Fitting a Minibinder to a PfkB Kinase Domain

Let's begin with a phenylalanine. It sits on a helix of our target, a carbohydrate kinase PfkB domain-containing protein from Lactococcus lactis subsp. cremoris, offering an aromatic ring to a prospective partner. Ours is a helical minibinder of 63 residues. Every structure and outcome here is computed, and none has experimental support.

Here is the target: MVLQNEIPHETNLAVAKFCKENAIKVLYNPAPARKTDLEMIEFVDYITPNEHECKELFPNEPLEEILAKYANRLIVTLGSEGVIFHNGNGVQKIPAIKAKVVDTTGAGDTFNGAFAFGLTENLSIVDSIQLAVVASHLSIHKFGAQGGMPILAEVEDKLKELNLNFYKEKKGL

And here is the starting binder: SREEFERALRRLVELFRELRAQSSNPRDERELEEFFASIFRELARKYGISIREAYEILARVLQ

Computed backbone of the complex, before any changes:
């Protein structure tokens, strides 16, 4: 389940609580940023702010400390620098594809959709982020700035081109 | 199980009726429908219910 901030806070909270009661994983994209978003954290499994939204949520805290506090839950997008999170042992950064600077606008919905898909398929957080980074990259090239979700075969082909082999590891599980 | 799915679905329908009653604009209603559809599919998957059977059960719940 993917939630975002174009819906009223009370609605998001009610939906998140229902999902938690039913063991439905919730990915919360706090875009656009709101002060009420902190209450949501208790009821969601993953949170995907960009740097700006993360600073709005946690205005007085260094990023590294917040990543550690929300290990394996707080996934911060960094645009052309990729994605950063704390894996429980340390801060881990997943790079963007080939220093692409334009992984910025319209790609956010594709990132969140692909990340949620990877988690639903029982991929690791890292592999799910890799999937989302590739999907976001392809959406920009396929549909311009407004982008759309590519089909799985297109994502798989790009992963092979980039020598990213996590799909083989999924079959070996 | 089918029974667990139907029980959860009845609670979902009840929740979304309340959320819709609080909403007064068509944009929020479309977003609520998309949330309902997403959660509905997740419940069917969780309980091993085919999407076809899940819609048949939903039709009974909505009556």
């Amino acid at each position: 389940m993917v939630l975002q901030n174009e819906i009223p806070h009370e609605t998001n909270l009610a939906v998140a609580k229902f999902c938690k009661e039913n063991a439905i994983k919730v990915l919360y994209n706090p875009a656009p940023a709101r002060k009420t978003d902190l209450e949501m954290i208790e009821f969601v499994d993953y949170i995907t702010p960009n740097e700006h939204e993360c600073k709005e949520l946690f205005p007085n805290e260094p990023l590294e400390e917040i990543l550690a506090k929300y290990a394996n839950r707080l996934i911060v997008t960094l645009g052309s620098e990729g994605v950063i999170f704390h894996n429980g042992n340390g801060v881990q950064k997943i790079p963007a594809i080939k220093a692409k600077v334009v992984d910025t606008t319209g790609a956010g919905d594709t990132f969140n959709g692909a990340f949620a898909f990877g988690l639903t398929e029982n991929l690791s957080i890292v592999d799910s982020i890799q999937l989302a980074v590739v999907a976001s990259h392809l959406s920009i090239h396929k549909f311009g700035a407004q982008g759309g979700m590519p089909i799985l075969a297109e994502v798989e082909d790009k992963l092979k081109e980039l020598n990213l082999n996590f799909y083989k590891e999924k079959k070996g599980l | 199980s089918r029974e667990e799915f139907e029980r959860a679905l009845r609670r979902l329908v009840e929740l979304f009726r309340e959320l819709r009653a609080q909403s007064s604009n068509p944009r929020d209603e479309r977003e609520l429908e998309e949330f309902f559809a997403s959660i509905f599919r997740e419940l069917a998957r969780k309980y091993g219910i085919s999407i076809r059977e899940a819609y048949e059960i939903l039709a009974r719940v909505l009556q």

That ring is the target's Phe18. The binder's first helix meets it with Leu12 and Leu15, and its second with Ile39 and Leu43. To one side, binder Phe35 covers target Met1, Leu3 and Ile7. To the other, binder Arg45 and Lys46 hydrogen-bond to the target backbone at Thr120 and Asn22. A script picks the edits, always in the binder, and we compare each mutant with its parent, the best design so far.

With proline in place of Glu14 and methionine in place of Glu31, the binder should bind about as avidly as the parent. Methionine keeps the contact with target Ile7 and removes a negative charge near target Glu6, but binder Arg45 loses its hydrogen bond. Position 14 makes no lasting contact either way, though proline generally strains a helix. Gains and costs may cancel, and the parent stays.

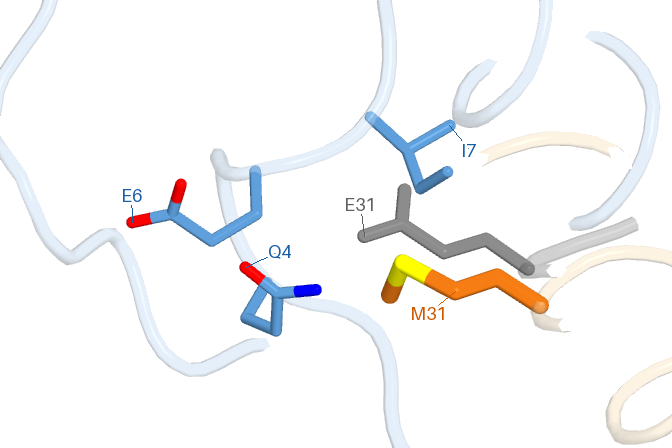
Methionine in place of Glu31 near target Glu6 and Ile7, with the old side chain gray, the new one orange and the target blue. Dashes in these pictures mark polar contacts in a single prediction; the description keeps to bonds found in a majority of the models.

Now take lysine in place of Leu15, valine in place of Glu31 and lysine in place of Arg45. This mutant is predicted to underperform the parent badly, and has no reliable placement on the target. Leu15 lay against target Phe18, so putting a charge there is a plausible cause, though three edits share the result.

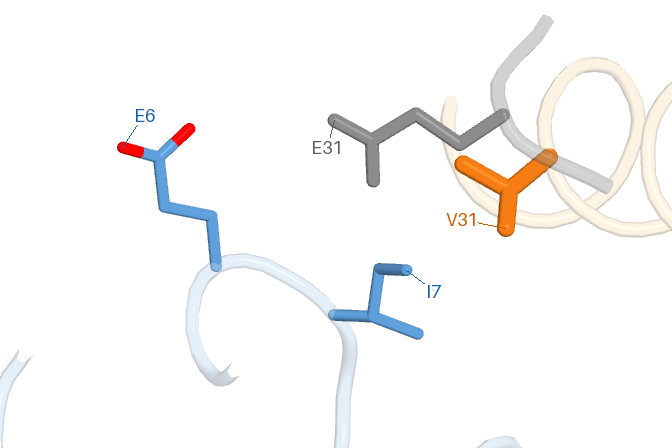
Valine in place of Glu31, beside target Glu6 and Ile7.

For phenylalanine in place of Glu31 and threonine in place of Leu43, predicted affinity drops sharply. Again we get no trustworthy complex. Leu43 touched target Phe18, Asn22 and Ile24, and a shorter, polar threonine probably cannot fill that space. The new ring near target Ile7 could also contribute.

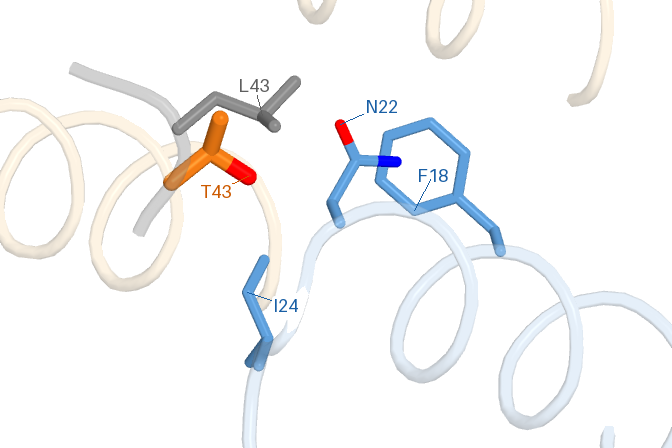
Threonine in place of Leu43, among target Phe18, Asn22 and Ile24.

Give the binder valine in place of Phe40 and serine in place of Glu42, and it should bind more avidly than the parent. Position 40 has no consistent target contact before or after, and serine touches target Ile24 just as glutamate did. Removing a charge beside a hydrophobic residue may help, but the contacts don't settle it. This becomes our parent.

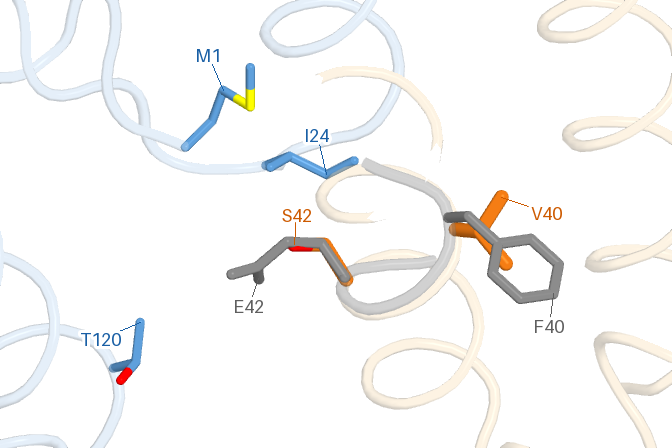
Serine in place of Glu42 and valine in place of Phe40, with target Met1, Ile24 and Thr120.

Next we assess glutamate in place of Leu15 and alanine in place of Lys46. The prediction falls far below the parent, with no dependable binding geometry. Glutamate brings a charge to the spot facing target Phe18, while alanine removes the side chain that reached target Asn22. Either could be costly.

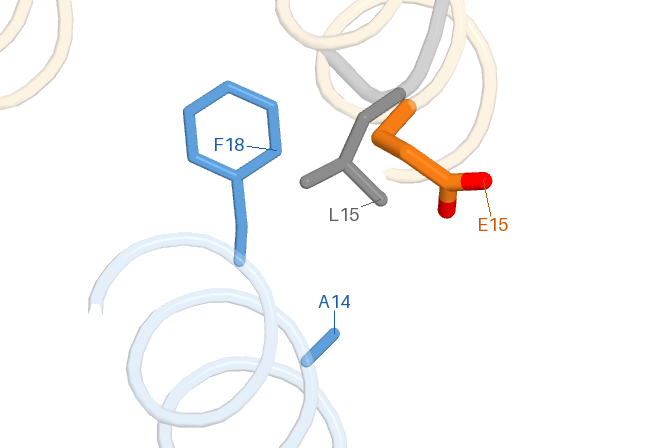
Glutamate in place of Leu15, laid onto the parent's pose near target Ala14 and Phe18.

With tyrosine in place of Leu15 and histidine in place of both Arg45 and Lys46, computed affinity is far down. The model cannot dock it convincingly. In this parent Arg45 only grazes target Thr120, so I suspect the other positions, which held target Phe18 and Asn22.

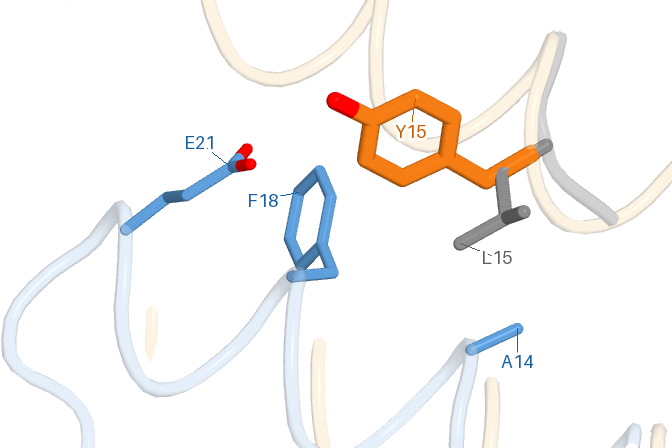
Tyrosine in place of Leu15, laid onto the parent's pose near target Ala14, Phe18 and Glu21.

A binder with tyrosine in place of Leu12 and glutamate in place of Leu15 should bind far less avidly than the parent. Both leucines rested against target Phe18. With one bulkier and the other charged, the hydrophobic surface meeting that ring is presumably spoiled, and no credible arrangement emerges.

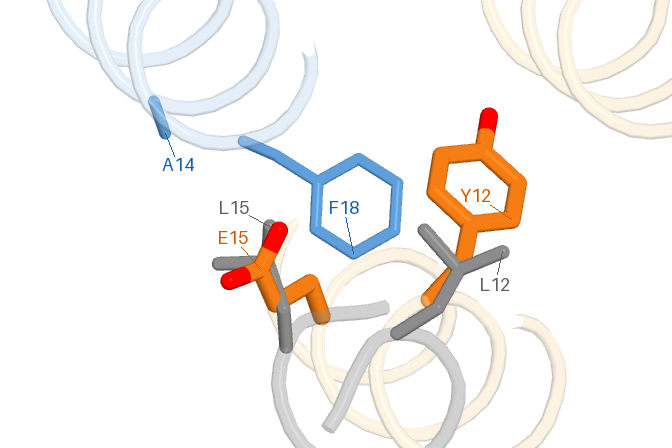
Glutamate in place of Leu15 and tyrosine in place of Leu12, with target Ala14 and Phe18.

Consider leucine in place of Ala8 and tryptophan in place of Leu15. This mutant is expected to do much worse than the parent, and its position on the target is uncertain. Ala8 only brushed target Phe18 and Asn22. Both replacements are hydrophobic but larger, which suggests that shape matters around the ring as well as greasiness.

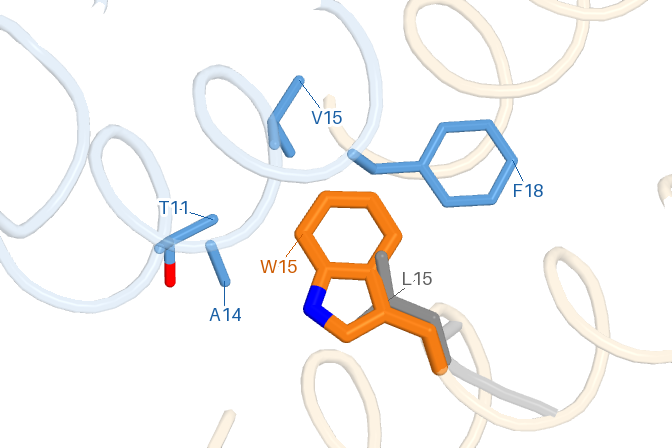
Tryptophan in place of Leu15, laid onto the parent's pose near target Thr11, Ala14, Val15 and Phe18.

For glutamine in place of Arg11 and isoleucine in place of Leu43, predicted affinity falls steeply, with no reliable complex. The parent's Arg11 forms a salt bridge with target Glu21, which neutral glutamine cannot reproduce. Isoleucine branches closer to the backbone than leucine and may fit poorly between target Phe18 and Ile24. We cannot separate the two effects.

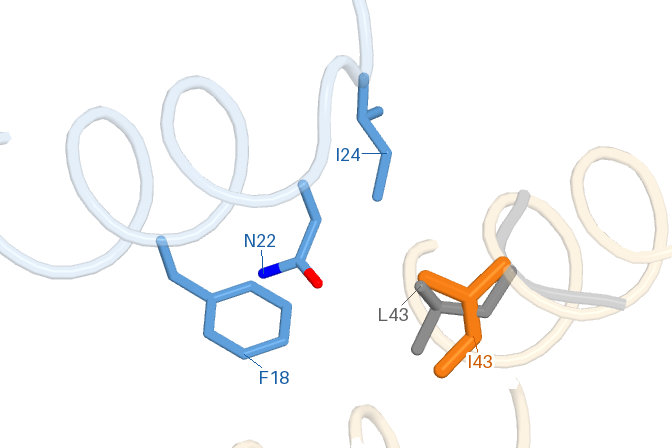
Isoleucine in place of Leu43, among target Phe18, Asn22 and Ile24.

With glutamate in place of Leu32 and tyrosine in place of Arg45, the binder should bind less avidly than the parent. Tyrosine gains a hydrogen bond to the backbone of target Thr120, while position 32 loses its faint touch on target Thr11. The binder seems to shift: its Phe35 and Ile39 gain target Val15, but its Leu15, Glu31 and Ile39 lose target Phe18, Ile7 and Cys19, respectively. The new bond apparently cannot pay for that.

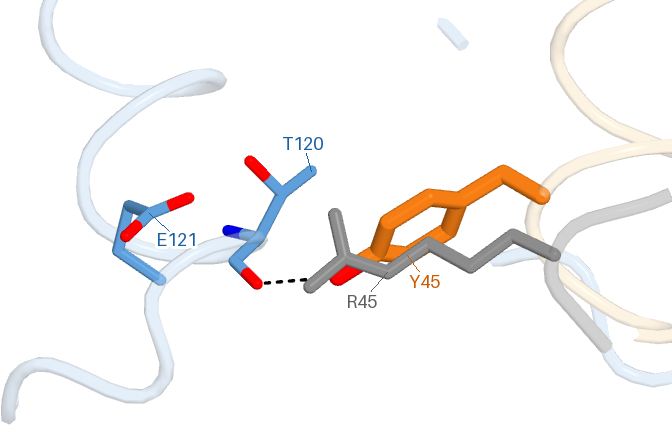
Tyrosine in place of Arg45, beside target Thr120 and Glu121.

Now we assess leucine in place of Phe16, tyrosine in place of Leu32 and tryptophan in place of Phe35. The mutant is predicted to underperform the parent. Both new rings reach target Thr11, and tryptophan also meets target Val15. But position 35 gives up target Met1, Leu3 and Ile7, and position 16 lets go of target Val15. That looks like a poor trade of hydrophobic contacts.

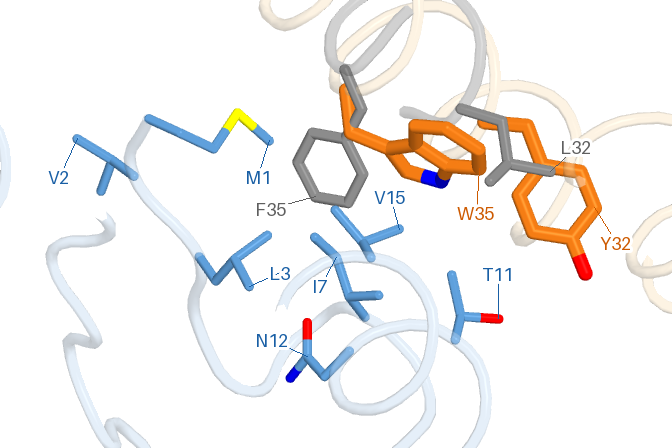
Tryptophan in place of Phe35 and tyrosine in place of Leu32, with target Met1, Leu3, Ile7, Thr11 and Val15.

For valine in place of Leu15, leucine in place of Ile39 and asparagine in place of Lys46, computed affinity goes down. Asparagine hydrogen-bonds to the target backbone at both Asn22 and Ala23. However, valine merely skims target Ala14, and the new leucine keeps target Met1 while losing Phe18 and Cys19. Binder Arg11 moves against the ring, but probably cannot replace two aliphatic partners.

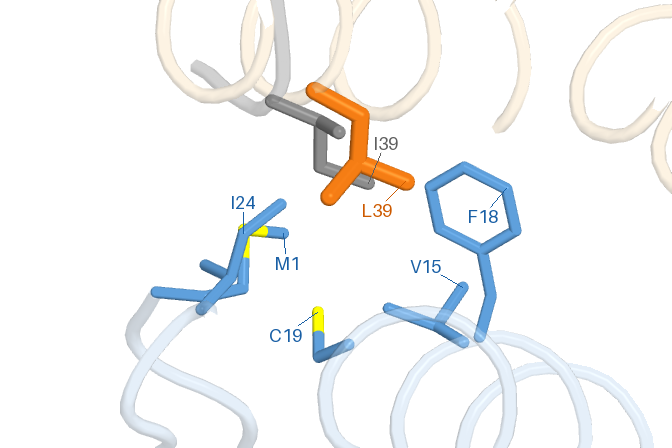
Leucine in place of Ile39, with target Met1, Val15, Phe18, Cys19 and Ile24.

With serine in place of Ala8 and glutamine in place of Leu15, the binder should bind much less avidly than the parent. It finds no convincing seat on the target. Glutamine is uncharged and not far from leucine in size, so polarity beside target Phe18 may be enough to hurt, although the serine could share the blame.

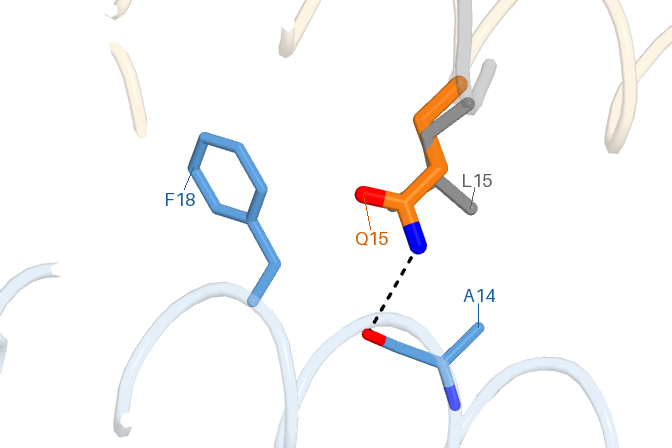
Glutamine in place of Leu15, near target Ala14 and Phe18.

Take isoleucine in place of Phe35 and threonine in place of Ser38. This mutant is predicted to outperform the parent. Isoleucine lies against target Met1 and Val15, where phenylalanine met Met1, Leu3 and Ile7. Threonine, with its extra methyl group, turns a glancing touch on target Met1 into real packing, while binder Ile39 releases that methionine. The pair may simply fit this patch better, and we carry both forward.

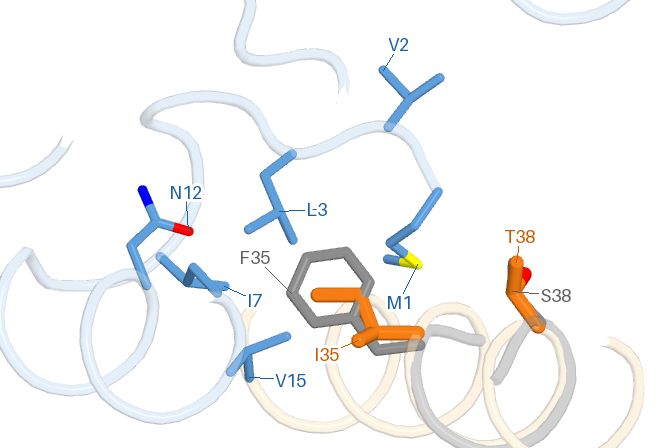
Isoleucine in place of Phe35 and threonine in place of Ser38, with target Met1, Leu3, Ile7 and Val15.

For tryptophan in place of Ser42 and tyrosine in place of Leu43, predicted affinity drops a long way, and the docking becomes unreliable. Both original residues touched target Ile24, and Leu43 also met target Phe18 and Asn22. Two large rings probably crowd that corner.

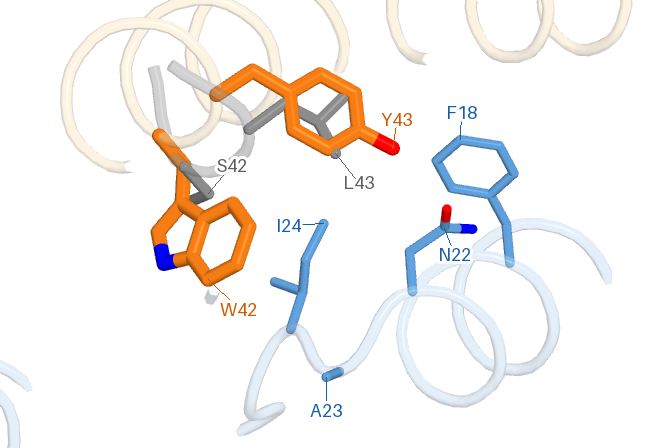
Tyrosine in place of Leu43 and tryptophan in place of Ser42, with target Phe18, Asn22, Ala23 and Ile24.

With lysine in place of Ala8, isoleucine in place of Glu31 and histidine in place of Tyr47, the binder should bind more avidly than the parent. Lysine reaches target Asn22, which alanine hardly touched, while position 47 loses its slight contact there. Binder Lys46 moves its hydrogen bond from the target's Asn22 backbone to that of Ala23. Isoleucine lies against target Glu6 and Ile7 without an opposing negative charge. Other uncharged residues at 31 came in mutants that did not improve, so I can't credit that edit alone. We keep all three.

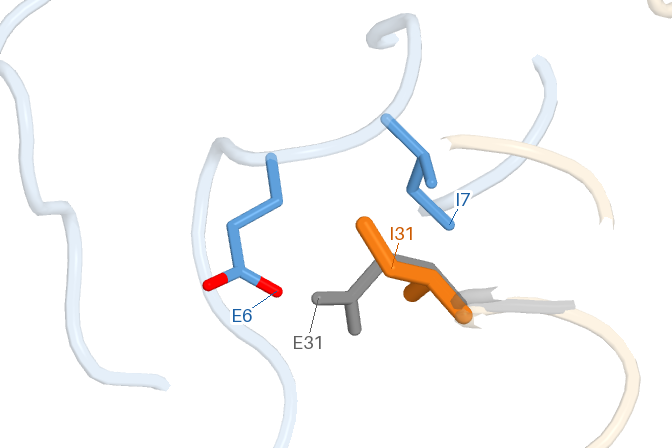
Isoleucine in place of Glu31, beside target Glu6 and Ile7.

That mutant is our best overall, predicted to be far better than the start, with a confidently modelled interface. It carries Lys8, Ile31, Ile35, Thr38, Val40, Ser42 and His47.

Here is its sequence: SREEFERKLRRLVELFRELRAQSSNPRDERILEEIFATIVRSLARKHGISIREAYEILARVLQ

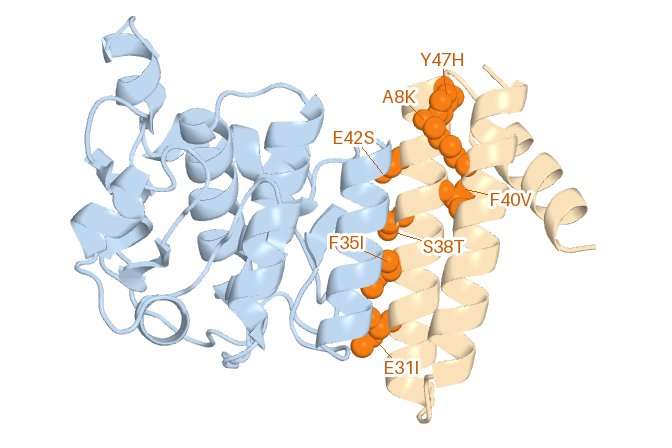
The final complex, with the target pale blue, the binder pale orange and side chains that differ from the start as orange spheres.

So what does this target want? The predictions favor surrounding its Phe18 with medium-sized aliphatic side chains: binder Leu12, Leu15, Ile39 and Leu43. Every mutant altering one of these fared worse, though always with other edits present. Next door, they favor binder Ile35 and Thr38 over target Met1, with Ile35 also reaching target Leu3 and Val15. Binder Ile31 covers target Ile7, and binder Phe16 and Leu19 meet target Val15 and Thr11.

Around the rim, the favored design has a small Ser42 by target Ile24, Arg11 paired with target Glu21, and Lys8 against target Asn22. Its Arg45 and Lys46 hydrogen-bond to the target backbone. The predictions argue against charged, polar or aromatic residues at binder position 15, against reshaping Leu43, and against trading contact with the target's central ring for an extra hydrogen bond at the edge.